# Side-chain preferences of an antibody Fv against a DUF6291 protein

The target is a DUF6291 domain-containing protein from Holdemanella, possibly a single domain of it. The site comprises a loop and the helical surfaces around it.

Target sequence: MVDNSKPKTQKIGMVVYFDWIDTLDSLSDKQSSDLMKHILKYGKSLYEGTEIAPPSDPFVKLAFQTMKGQLDRDYQKWLNKCEQNKRNIMKRYNKDESNFDPLNP

Starting Fv: VH: EVQLQQSGAELVKPGASVKISCKASGYISSTDFMNWVKQSRGKSLEWIGYIALGSGNANYNQRFKGKATLTVDKSSSTAYIQLNSLTSEDSAVYYCARSEKTPDSGFDYWGQGTSVTVSS VL: DIVMTQTTSSLSASLGDRVTISCRASQDVFKYLNWYQQKPDGTVKLLLYYASNLASGVPSRFSGSGSGTDYSLTISNLEPEDIATYYCQQRSPGKNTFGGGTKLEIK

The two are predicted to dock like this:
């Protein structure tokens, strides 16, 4: 039957946070660009289940470390929601198959 | 502290399949990967692939595509490798090993290894 | 693919010696290089990661160095429990390659 180990919905975006402004303001324009690119690539790699190299610039790497925890937590919340939705669908499906009552659908 | 416990040794006939389990205890993050590594008798370690523990997405060394299938059961914290169409060249010790998402980390926890012997 | 070469397959040394094990990559691996110890019973553990970082619980007599294509593992003050085979490993996204191993024996 259904492959319950993989999310079915494609993840095409991520949450960004206002408190990143101070970090970006403390970096050069090049470093801020590299940081934002890495945030997006790291986020995408979480949902794809792939490895990603860390930033090469030490200041970008350090700045990203302050943001990584939130990205990981958002990913875990998304995984938990996917698992709960899957369980809820399976409960309704199993109830409909085994206990169908045309008077109480 | 993470511990990885693998299933026991397997003696199987050519053409059969085998499924090896790797149960994790302790803290394992959804961003972590479980790697699988083969070591034939007297030979080096050979990376088979990894599976992302959160998503269940697997990535394989091309040499093992079609031979190995990686899965994970998150409810039991257990990763699996299935080896198909076994031949004597598949006789080896198979290890599971945990890694973090970035390559600047190592395989920091290893299972004890599972010996697979393919004989007629 | 990146080839990892440990040209010394076997090495003999005396207790208390300082031993250096070499690992060469076919191309720059940017310090994404790890060292593992495999005991004779098959037990494998991480010694060093990112070329020179000591893994948790590993004695400080183990150290690593190198950059580019050339890396080494050094064991100072060799002890009997250091009898093992030592593997280098390069990591890159989606690819992992081990060296052929260097078996360390005590004279």
């Amino acid at each position: 039957m259904v492959d319950n180990s993989k999310p079915k919905t494609q993840k095409i975006g991520m949450v960004v946070y206002f408190d990143w402004i101070d970090t970006l303001d403390s970096l050069s324009d090049k470093q801020s660009s590299d940081l934002m690119k890495h945030i997006l690539k790291y986020g995408k790699s979480l949902y794809e289940g792939t490895e990603i190299a860390p930033p090469s610039d030490p200041f970008v790497k350090l700045a990203f470390q302050t943001m990584k925890g939130q990205l990981d937590r958002d990913y875990q919340k998304w995984l938990n929601k996917c698992e709960q939705n899957k369980r809820n669908i399976m409960k309704r499906y199993n109830k409909d198959e085994s206990n169908f009552d045309p008077l109480n659908p | 502290e993470v511990q990885l416990q693998q299933s026991g040794a397997e003696l199987v006939k050519p053409g059969a399949s085998v499924k090896i389990s790797c149960k994790a205890s302790g803290y394992i993050s959804s961003t972590d990967f479980m790697n699988w590594v083969k070591q034939s008798r007297g030979k080096s370690l050979e990376w088979i692939g990894y599976i992302a523990l959160g998503s269940g997405n697997a990535n394989y060394n091309q040499r093992f595509k079609g031979k190995a299938t990686l899965t994970v059961d998150k409810s039991s914290s257990t990763a699996y490798i299935q080896l198909n169409s076994l031949t004597s060249e598949d006789s080896a010790v198979y290890y599971c090993a945990r890694s973090e998402k970035t390559p600047d980390s190592g395989f920091d926890y290893w299972g004890q290894g599972t010996s697979v012997t393919v004989s007629s | 693919d990146i080839v990892m070469t440990q040209t010394t397959s076997s090495l003999s040394a005396s207790l208390g010696d300082r031993v250096t094990i070499s690992c060469r990559a076919s191309q720059d691996v940017f310090k994404y290089l790890n060292w593992y110890q495999q005991k004779p019973d098959g037990t494998v553990k991480l010694l060093l990661y990112y070329a020179s970082n000591l893994a948790s619980g590993v004695p400080s007599r183990f150290s690593g160095s190198g950059s580019g294509t050339d890396y080494s593992l050094t064991i100072s003050n060799l002890e009997p429990e250091d009898i093992a085979t030592y593997y280098c490993q390069q990591r890159s996204p989606g690819k992992n390659t081990f060296g052929g191993g260097t078996k360390l024996e005590i004279k």

All structures and binding outcomes here come from computation, not experiment. Residues are numbered sequentially along each chain, not by an antibody scheme. Each candidate is built on and compared with the reference, the best design so far.

## 1. Heavy-chain T31N, light-chain Y32F

Heavy-chain T31 rests against target L46, D72 and Y75, and light-chain Y32 against target P54. Following these swaps, the complex shows greatly impaired predicted binding. No reliable pose emerges, so contacts cannot explain the loss.

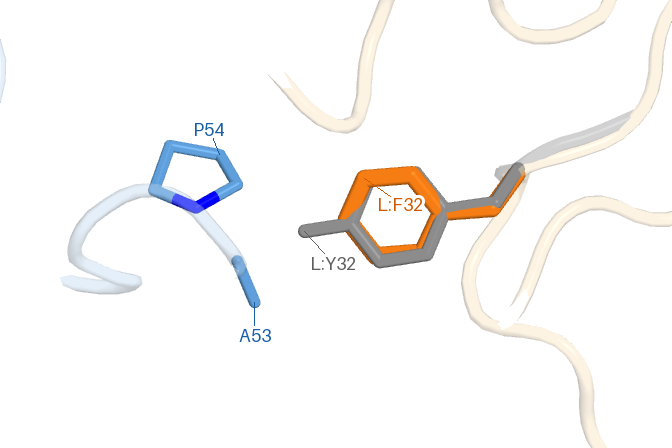
Light-chain Y32F overlaid on the reference pose near target A53 and P54, with the old side chain gray, the new orange and the target blue. In every panel, a dashed line is a polar contact in that particular model; the description keeps to bonds found in a majority of the models.

## 2. Heavy-chain S55T, light-chain S92D

The backbone of heavy-chain S55 hydrogen-bonds to target Y75, while light-chain S92 grazes target E51. Under these swaps, predicted affinity moves upward, and both are carried forward.

Heavy-chain T55 lies against target Y75, and light-chain D92 stays peripheral. The backbones of heavy-chain S30 and K101 gain hydrogen bonds to target Y75 and I52, respectively. Threonine's extra methyl may suit the aromatic ring, though neither swap is isolated.

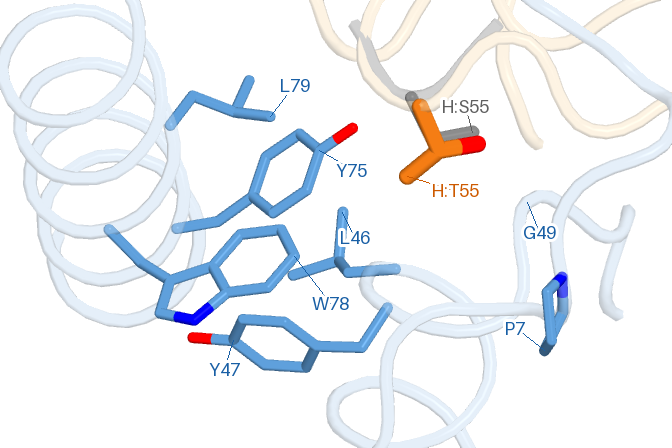
Heavy-chain S55T near target Y47, Y75 and W78.

## 3. Heavy-chain K101L and T102F

Heavy-chain K101 contacts target Y42, S45, L46 and I52, hydrogen-bonding to S45, T50 and I52. Heavy-chain T102 touches target P54. According to the prediction, this candidate binds worse than the reference.

Leucine keeps the hydrophobic contacts but no hydrogen bonds, while phenylalanine spreads over a patch including target H38, Y42 and F64. The added packing apparently cannot replace lysine's polar interactions.

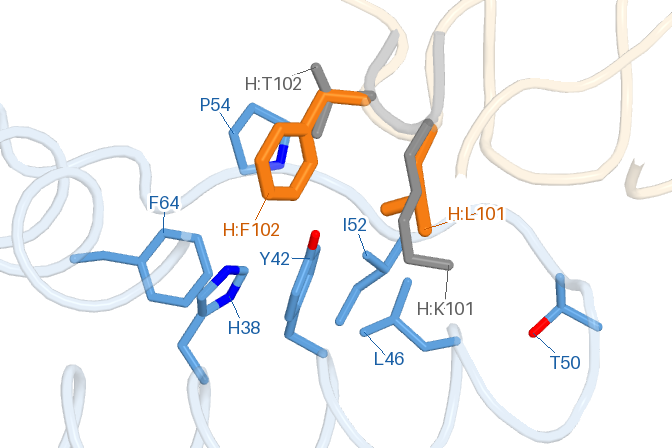
Heavy-chain K101L and T102F among target H38, Y42, I52 and F64.

## 4. Heavy-chain N57E and K101Q

Heavy-chain N57 touches target E48 and hydrogen-bonds to its backbone; heavy-chain K101 bridges the target's helix and loop. Following these swaps, the modelled complex is less stable.

Glutamate still touches target E48 but loses the bond, and the like charges may repel. Glutamine retains most of lysine's hydrogen bonds but packs only against target Y42. Either change could be responsible.

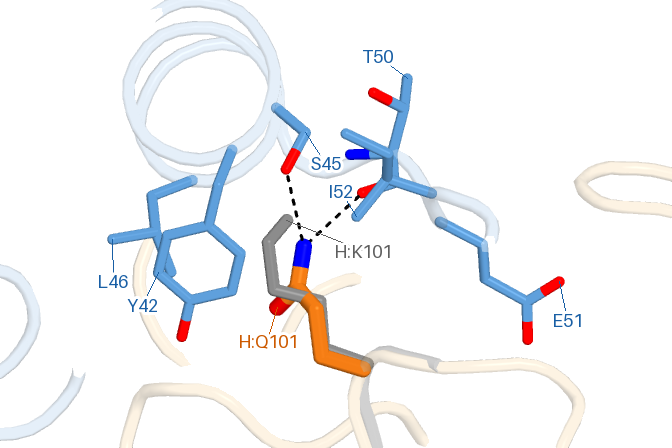
Heavy-chain K101Q near target Y42, S45 and T50.

## 5. Heavy-chain S30Q and T55S

Heavy-chain S30 hydrogen-bonds to target Y75 and Q76, and heavy-chain T55 leans on that same tyrosine. Together, the swaps weaken predicted binding.

Glutamine trades both bonds for contact with target Q76 and L79, while serine exchanges packing for a backbone bond to target Y75. A poorer fit around this tyrosine is a plausible cause.

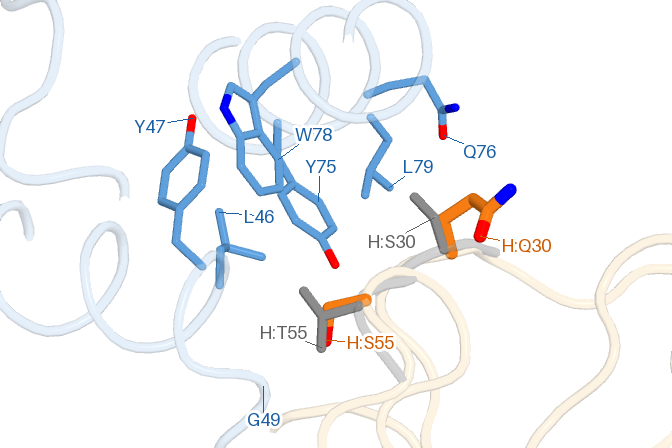
Heavy-chain T55S and S30Q around target Y75, Q76 and L79.

## 6. Heavy-chain Y50M and N57T

Heavy-chain Y50 covers target T50 and E51, hydrogen-bonding to the latter's backbone, as heavy-chain N57 does to that of target E48. The computed outcome is a loss of binding.

Methionine reaches only target E51, and threonine merely brushes target E48 and G49. Losing both bonds to the target backbone probably contributes.

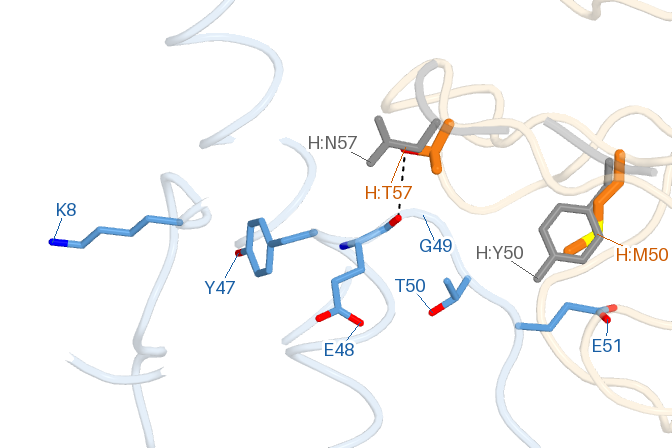
Heavy-chain N57T and Y50M beside target E48, T50 and E51.

## 7. Heavy-chain I28T and F33L

Heavy-chain I28 has no persistent target contact, whereas heavy-chain F33 lies across target G49, T50 and E51. Following these swaps, the complex shows severely impaired predicted binding.

The candidate has no dependable pose. Removal of the aromatic ring is the likelier cause, since only that position engaged the target steadily.

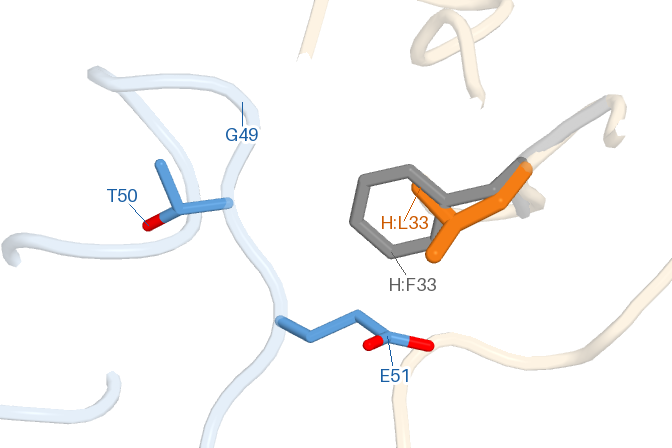
Heavy-chain F33L overlaid on the reference pose near target G49, T50 and E51.

## 8. Heavy-chain K101P

Heavy-chain K101 packs along target Y42, S45, L46 and I52 and hydrogen-bonds to both helix and loop. Under this swap, expected affinity moves downward.

Proline retains only the backbone bond to target I52, and heavy-chain Y50 loses its packing against target T50 and E51. This single swap suggests that lysine's reach and charged tip help seat the interface.

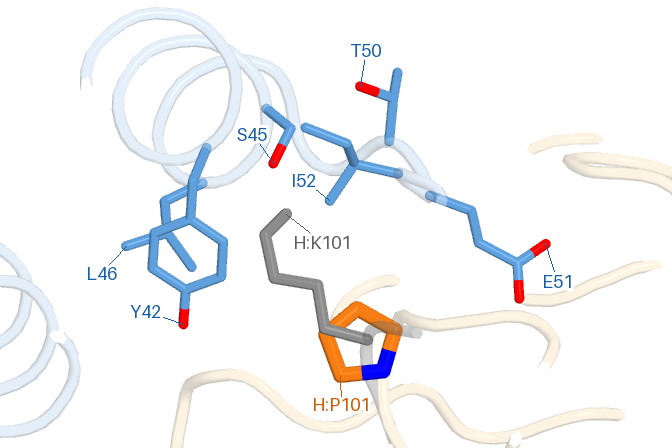
Heavy-chain K101P near target Y42, S45 and I52.

## 9. Light-chain G94P

Light-chain G94 hydrogen-bonds through its backbone to target E51. The proline candidate is predicted to bind worse than the reference.

The position no longer holds any steady contact. Proline lacks an amide hydrogen and restricts the backbone, so it probably cannot reproduce glycine's approach to the glutamate.

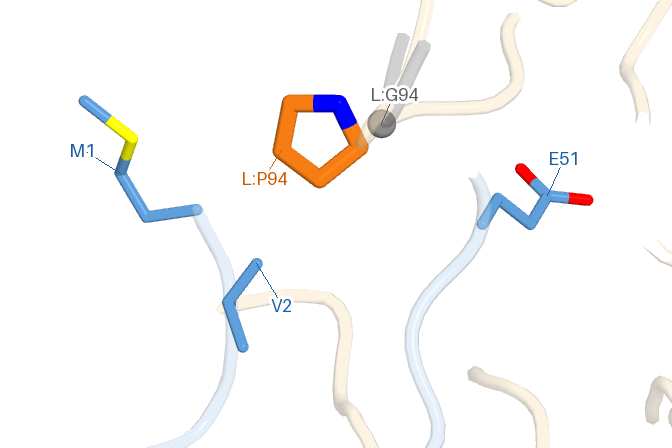
Light-chain G94P near target M1, V2 and E51.

## 10. Heavy-chain T31D and T55F

Both heavy-chain threonines contact target Y75, and the first also meets target L46 and D72. Following these swaps, the modelled complex is far less stable.

Without a trustworthy pose, explanations are tentative: aspartate may repel target D72, or phenylalanine may crowd target Y75.

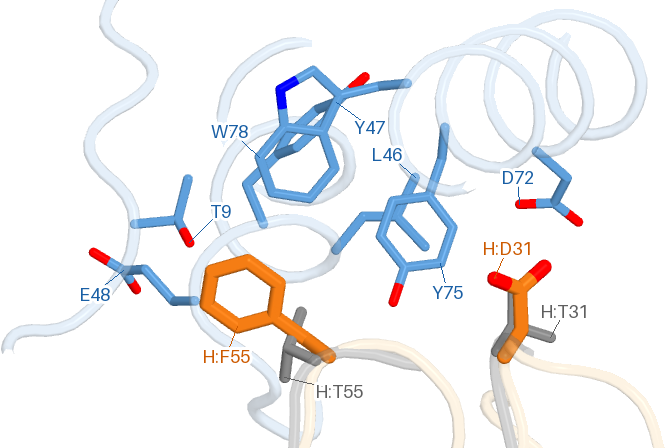
Heavy-chain T55F and T31D overlaid on the reference pose near target L46, D72 and Y75.

## 11. Heavy-chain S30A, light-chain N96T

Heavy-chain S30 hydrogen-bonds to target Y75 and Q76; light-chain N96 makes no lasting contact. The pair improves predicted binding and enters the reference.

Alanine keeps the backbone bond to target Y75 and drops the bond to target Q76, which therefore seems dispensable. Light-chain T96 remains unengaged. The contacts do not explain the gain.

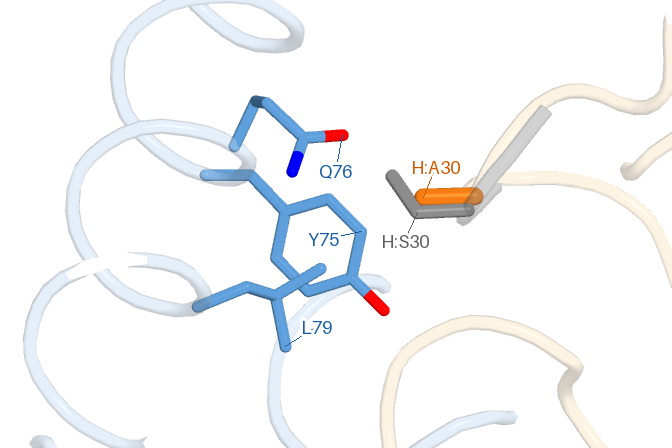
Heavy-chain S30A near target Y75, Q76 and L79.

## 12. Heavy-chain T31I and K101F

Heavy-chain T31 sits against target L46, D72 and Y75, while heavy-chain K101 hydrogen-bonds to target S45, T50 and I52. The computed outcome is a large loss of binding.

No pose is reliable. Both replacements are bulkier and nonpolar, so crowding or lost polar interactions could be at fault.

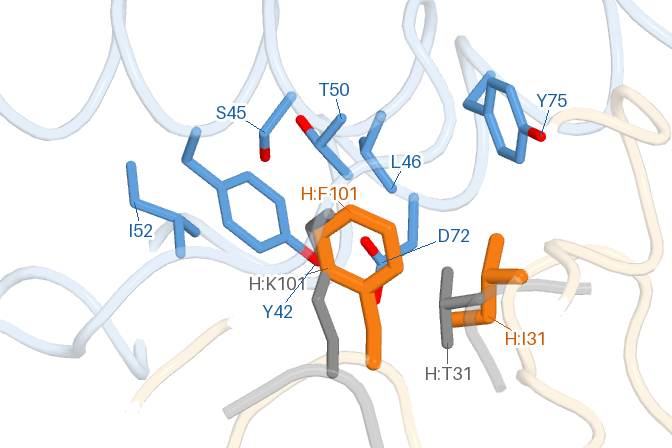
Heavy-chain K101F and T31I near target S45, L46, D72 and Y75.

## 13. Light-chain G94D

Light-chain G94 still offers its backbone to target E51. Following the swap to aspartate, the complex shows sharply impaired predicted binding.

The hydrogen bond disappears, leaving only glancing contact. Taken with proline, this suggests that the position needs glycine's size or flexibility, and repulsion from target E51 may explain the heavier penalty here.

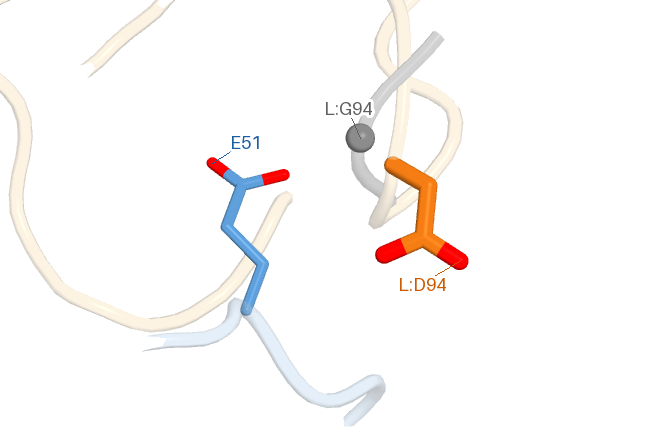
Light-chain G94D beside target E51.

## 14. Heavy-chain G54E and G56A

Heavy-chain G54 skims target Y75 and L79, and heavy-chain G56 just reaches target S5. Under these swaps, predicted affinity falls.

Glutamate settles against target L79, alanine has no steady partner, and contacts appear elsewhere with target S56, K61 and K68. However, heavy-chain A30 loses its bond to target Y75, and heavy-chain T55 and N57 lose their packing. Replacing the glycines may shift the Fv.

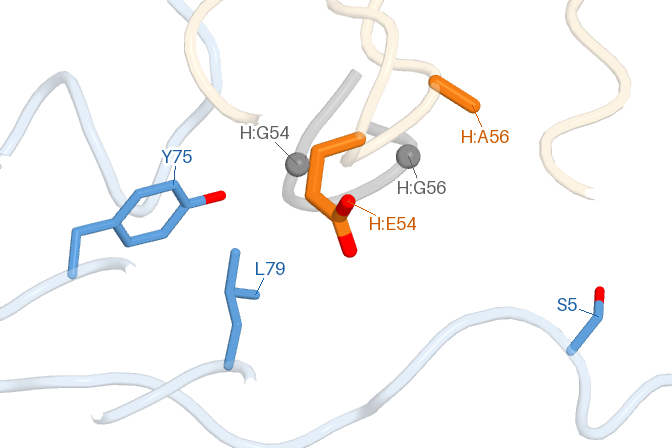
Heavy-chain G54E and G56A near target S5, Y75 and L79.

## 15. Heavy-chain K101P, light-chain Y32L

Heavy-chain K101 links target S45 to the loop, where light-chain Y32 meets target P54. According to the prediction, this candidate binds far worse than the reference.

Leucine preserves its contact, but proline keeps only target Y42 and the backbone bond to target I52. Heavy-chain A30 also loses its bond, and heavy-chain N57 its packing. Lysine's removal probably contributes, as in candidate 8; leucine's share is uncertain.

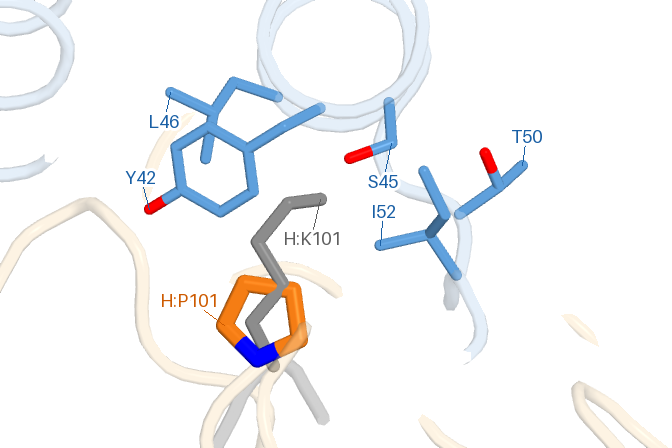
Heavy-chain K101P near target Y42, L46 and I52.

## 16. Heavy-chain F33Y

The ring of heavy-chain F33 covers target G49, T50 and E51. Following this swap, the modelled complex is much less stable.

No convincing pose remains. Since tyrosine adds only a hydroxyl, the ring likely occupies a snug space that cannot accept a polar extension.

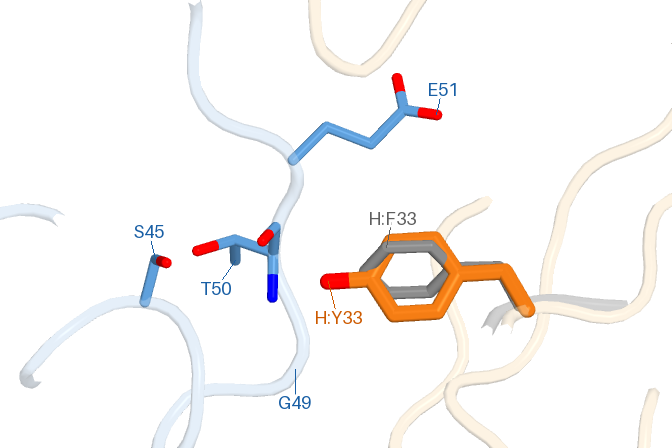
Heavy-chain F33Y near target S45, G49, T50 and E51.

## 17. Heavy-chain P103L

Heavy-chain P103 rests on target A53 and P54. The swap improves predicted binding and is carried forward.

Leucine lies along target E51, I52 and A53 and forms a backbone-to-backbone hydrogen bond with I52. Replacing proline frees an amide hydrogen, which may permit this pairing. The gains apparently outweigh losses at heavy-chain Y50 (contact with target T50, bond to E51) and heavy-chain N57 (packing against target E48).

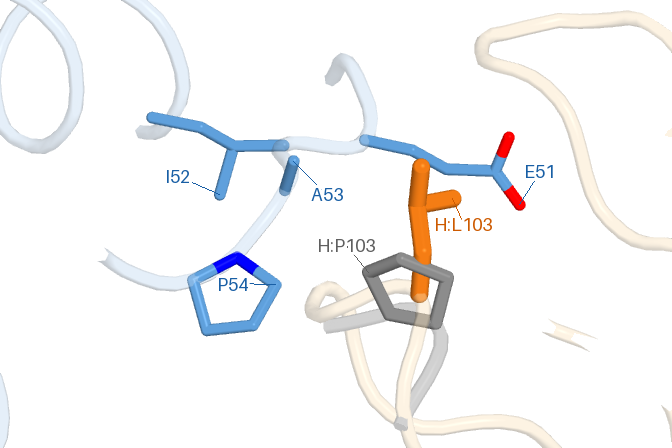
Heavy-chain P103L along target E51, I52, A53 and P54.

## 18. Heavy-chain Y50F and K101T

Heavy-chain Y50 now touches only target E51. Heavy-chain K101 contacts target Y42, S45 and L46 and hydrogen-bonds to S45, T50 and I52. The computed outcome is a loss of binding.

Phenylalanine keeps its contact, whereas threonine loses target S45, L46 and T50. Its short reach is the likelier cause, though the swaps are not separated.

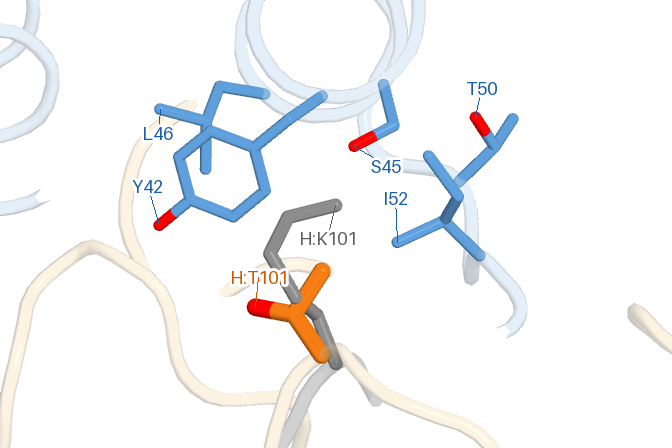
Heavy-chain K101T near target Y42, S45 and T50.

## What the target favors

The best design overall is candidate 17, predicted to bind far better than the start. It carries heavy-chain S30A, S55T and P103L with light-chain S92D and N96T.

Final Fv: VH: EVQLQQSGAELVKPGASVKISCKASGYISATDFMNWVKQSRGKSLEWIGYIALGTGNANYNQRFKGKATLTVDKSSSTAYIQLNSLTSEDSAVYYCARSEKTLDSGFDYWGQGTSVTVSS VL: DIVMTQTTSSLSASLGDRVTISCRASQDVFKYLNWYQQKPDGTVKLLLYYASNLASGVPSRFSGSGSGTDYSLTISNLEPEDIATYYCQQRDPGKTTFGGGTKLEIK

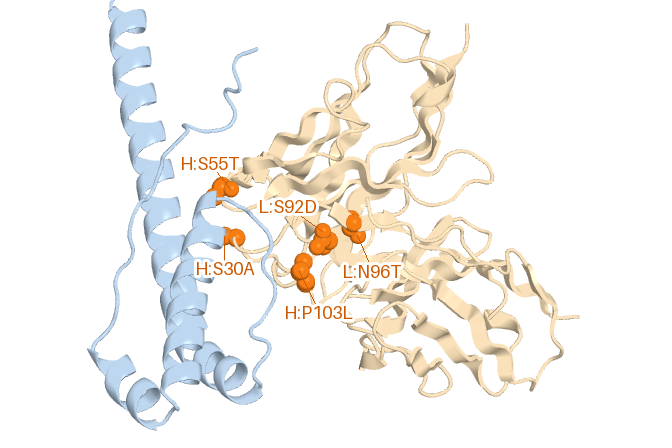
The final complex, with the target pale blue, the binder pale orange and side chains changed from the start as orange spheres.

Along the target loop, the predictions favor a long, charged lysine at heavy-chain 101, phenylalanine at heavy-chain 33, and leucine over proline at heavy-chain 103. Target E51 is met by heavy-chain Y50, the backbone of light-chain G94 and a salt bridge from light-chain R91. Heavy-chain D104 pairs with target K61, although neither salt bridge is tested by a swap.

Around target Y75, the predictions favor compact residues: heavy-chain A30, T31, G54 and T55. Nearby, neutral heavy-chain N57 hydrogen-bonds to the backbone of target E48. These preferences rest on paired swaps and are less certain.

The predictions disfavor replacing heavy-chain K101, adding a hydroxyl to heavy-chain F33, and placing proline or aspartate at light-chain 94. Every pair that alters heavy-chain T31 also fares far worse, and extra packing does not appear to pay when it costs the lysine's hydrogen bonds or the contacts with target Y75.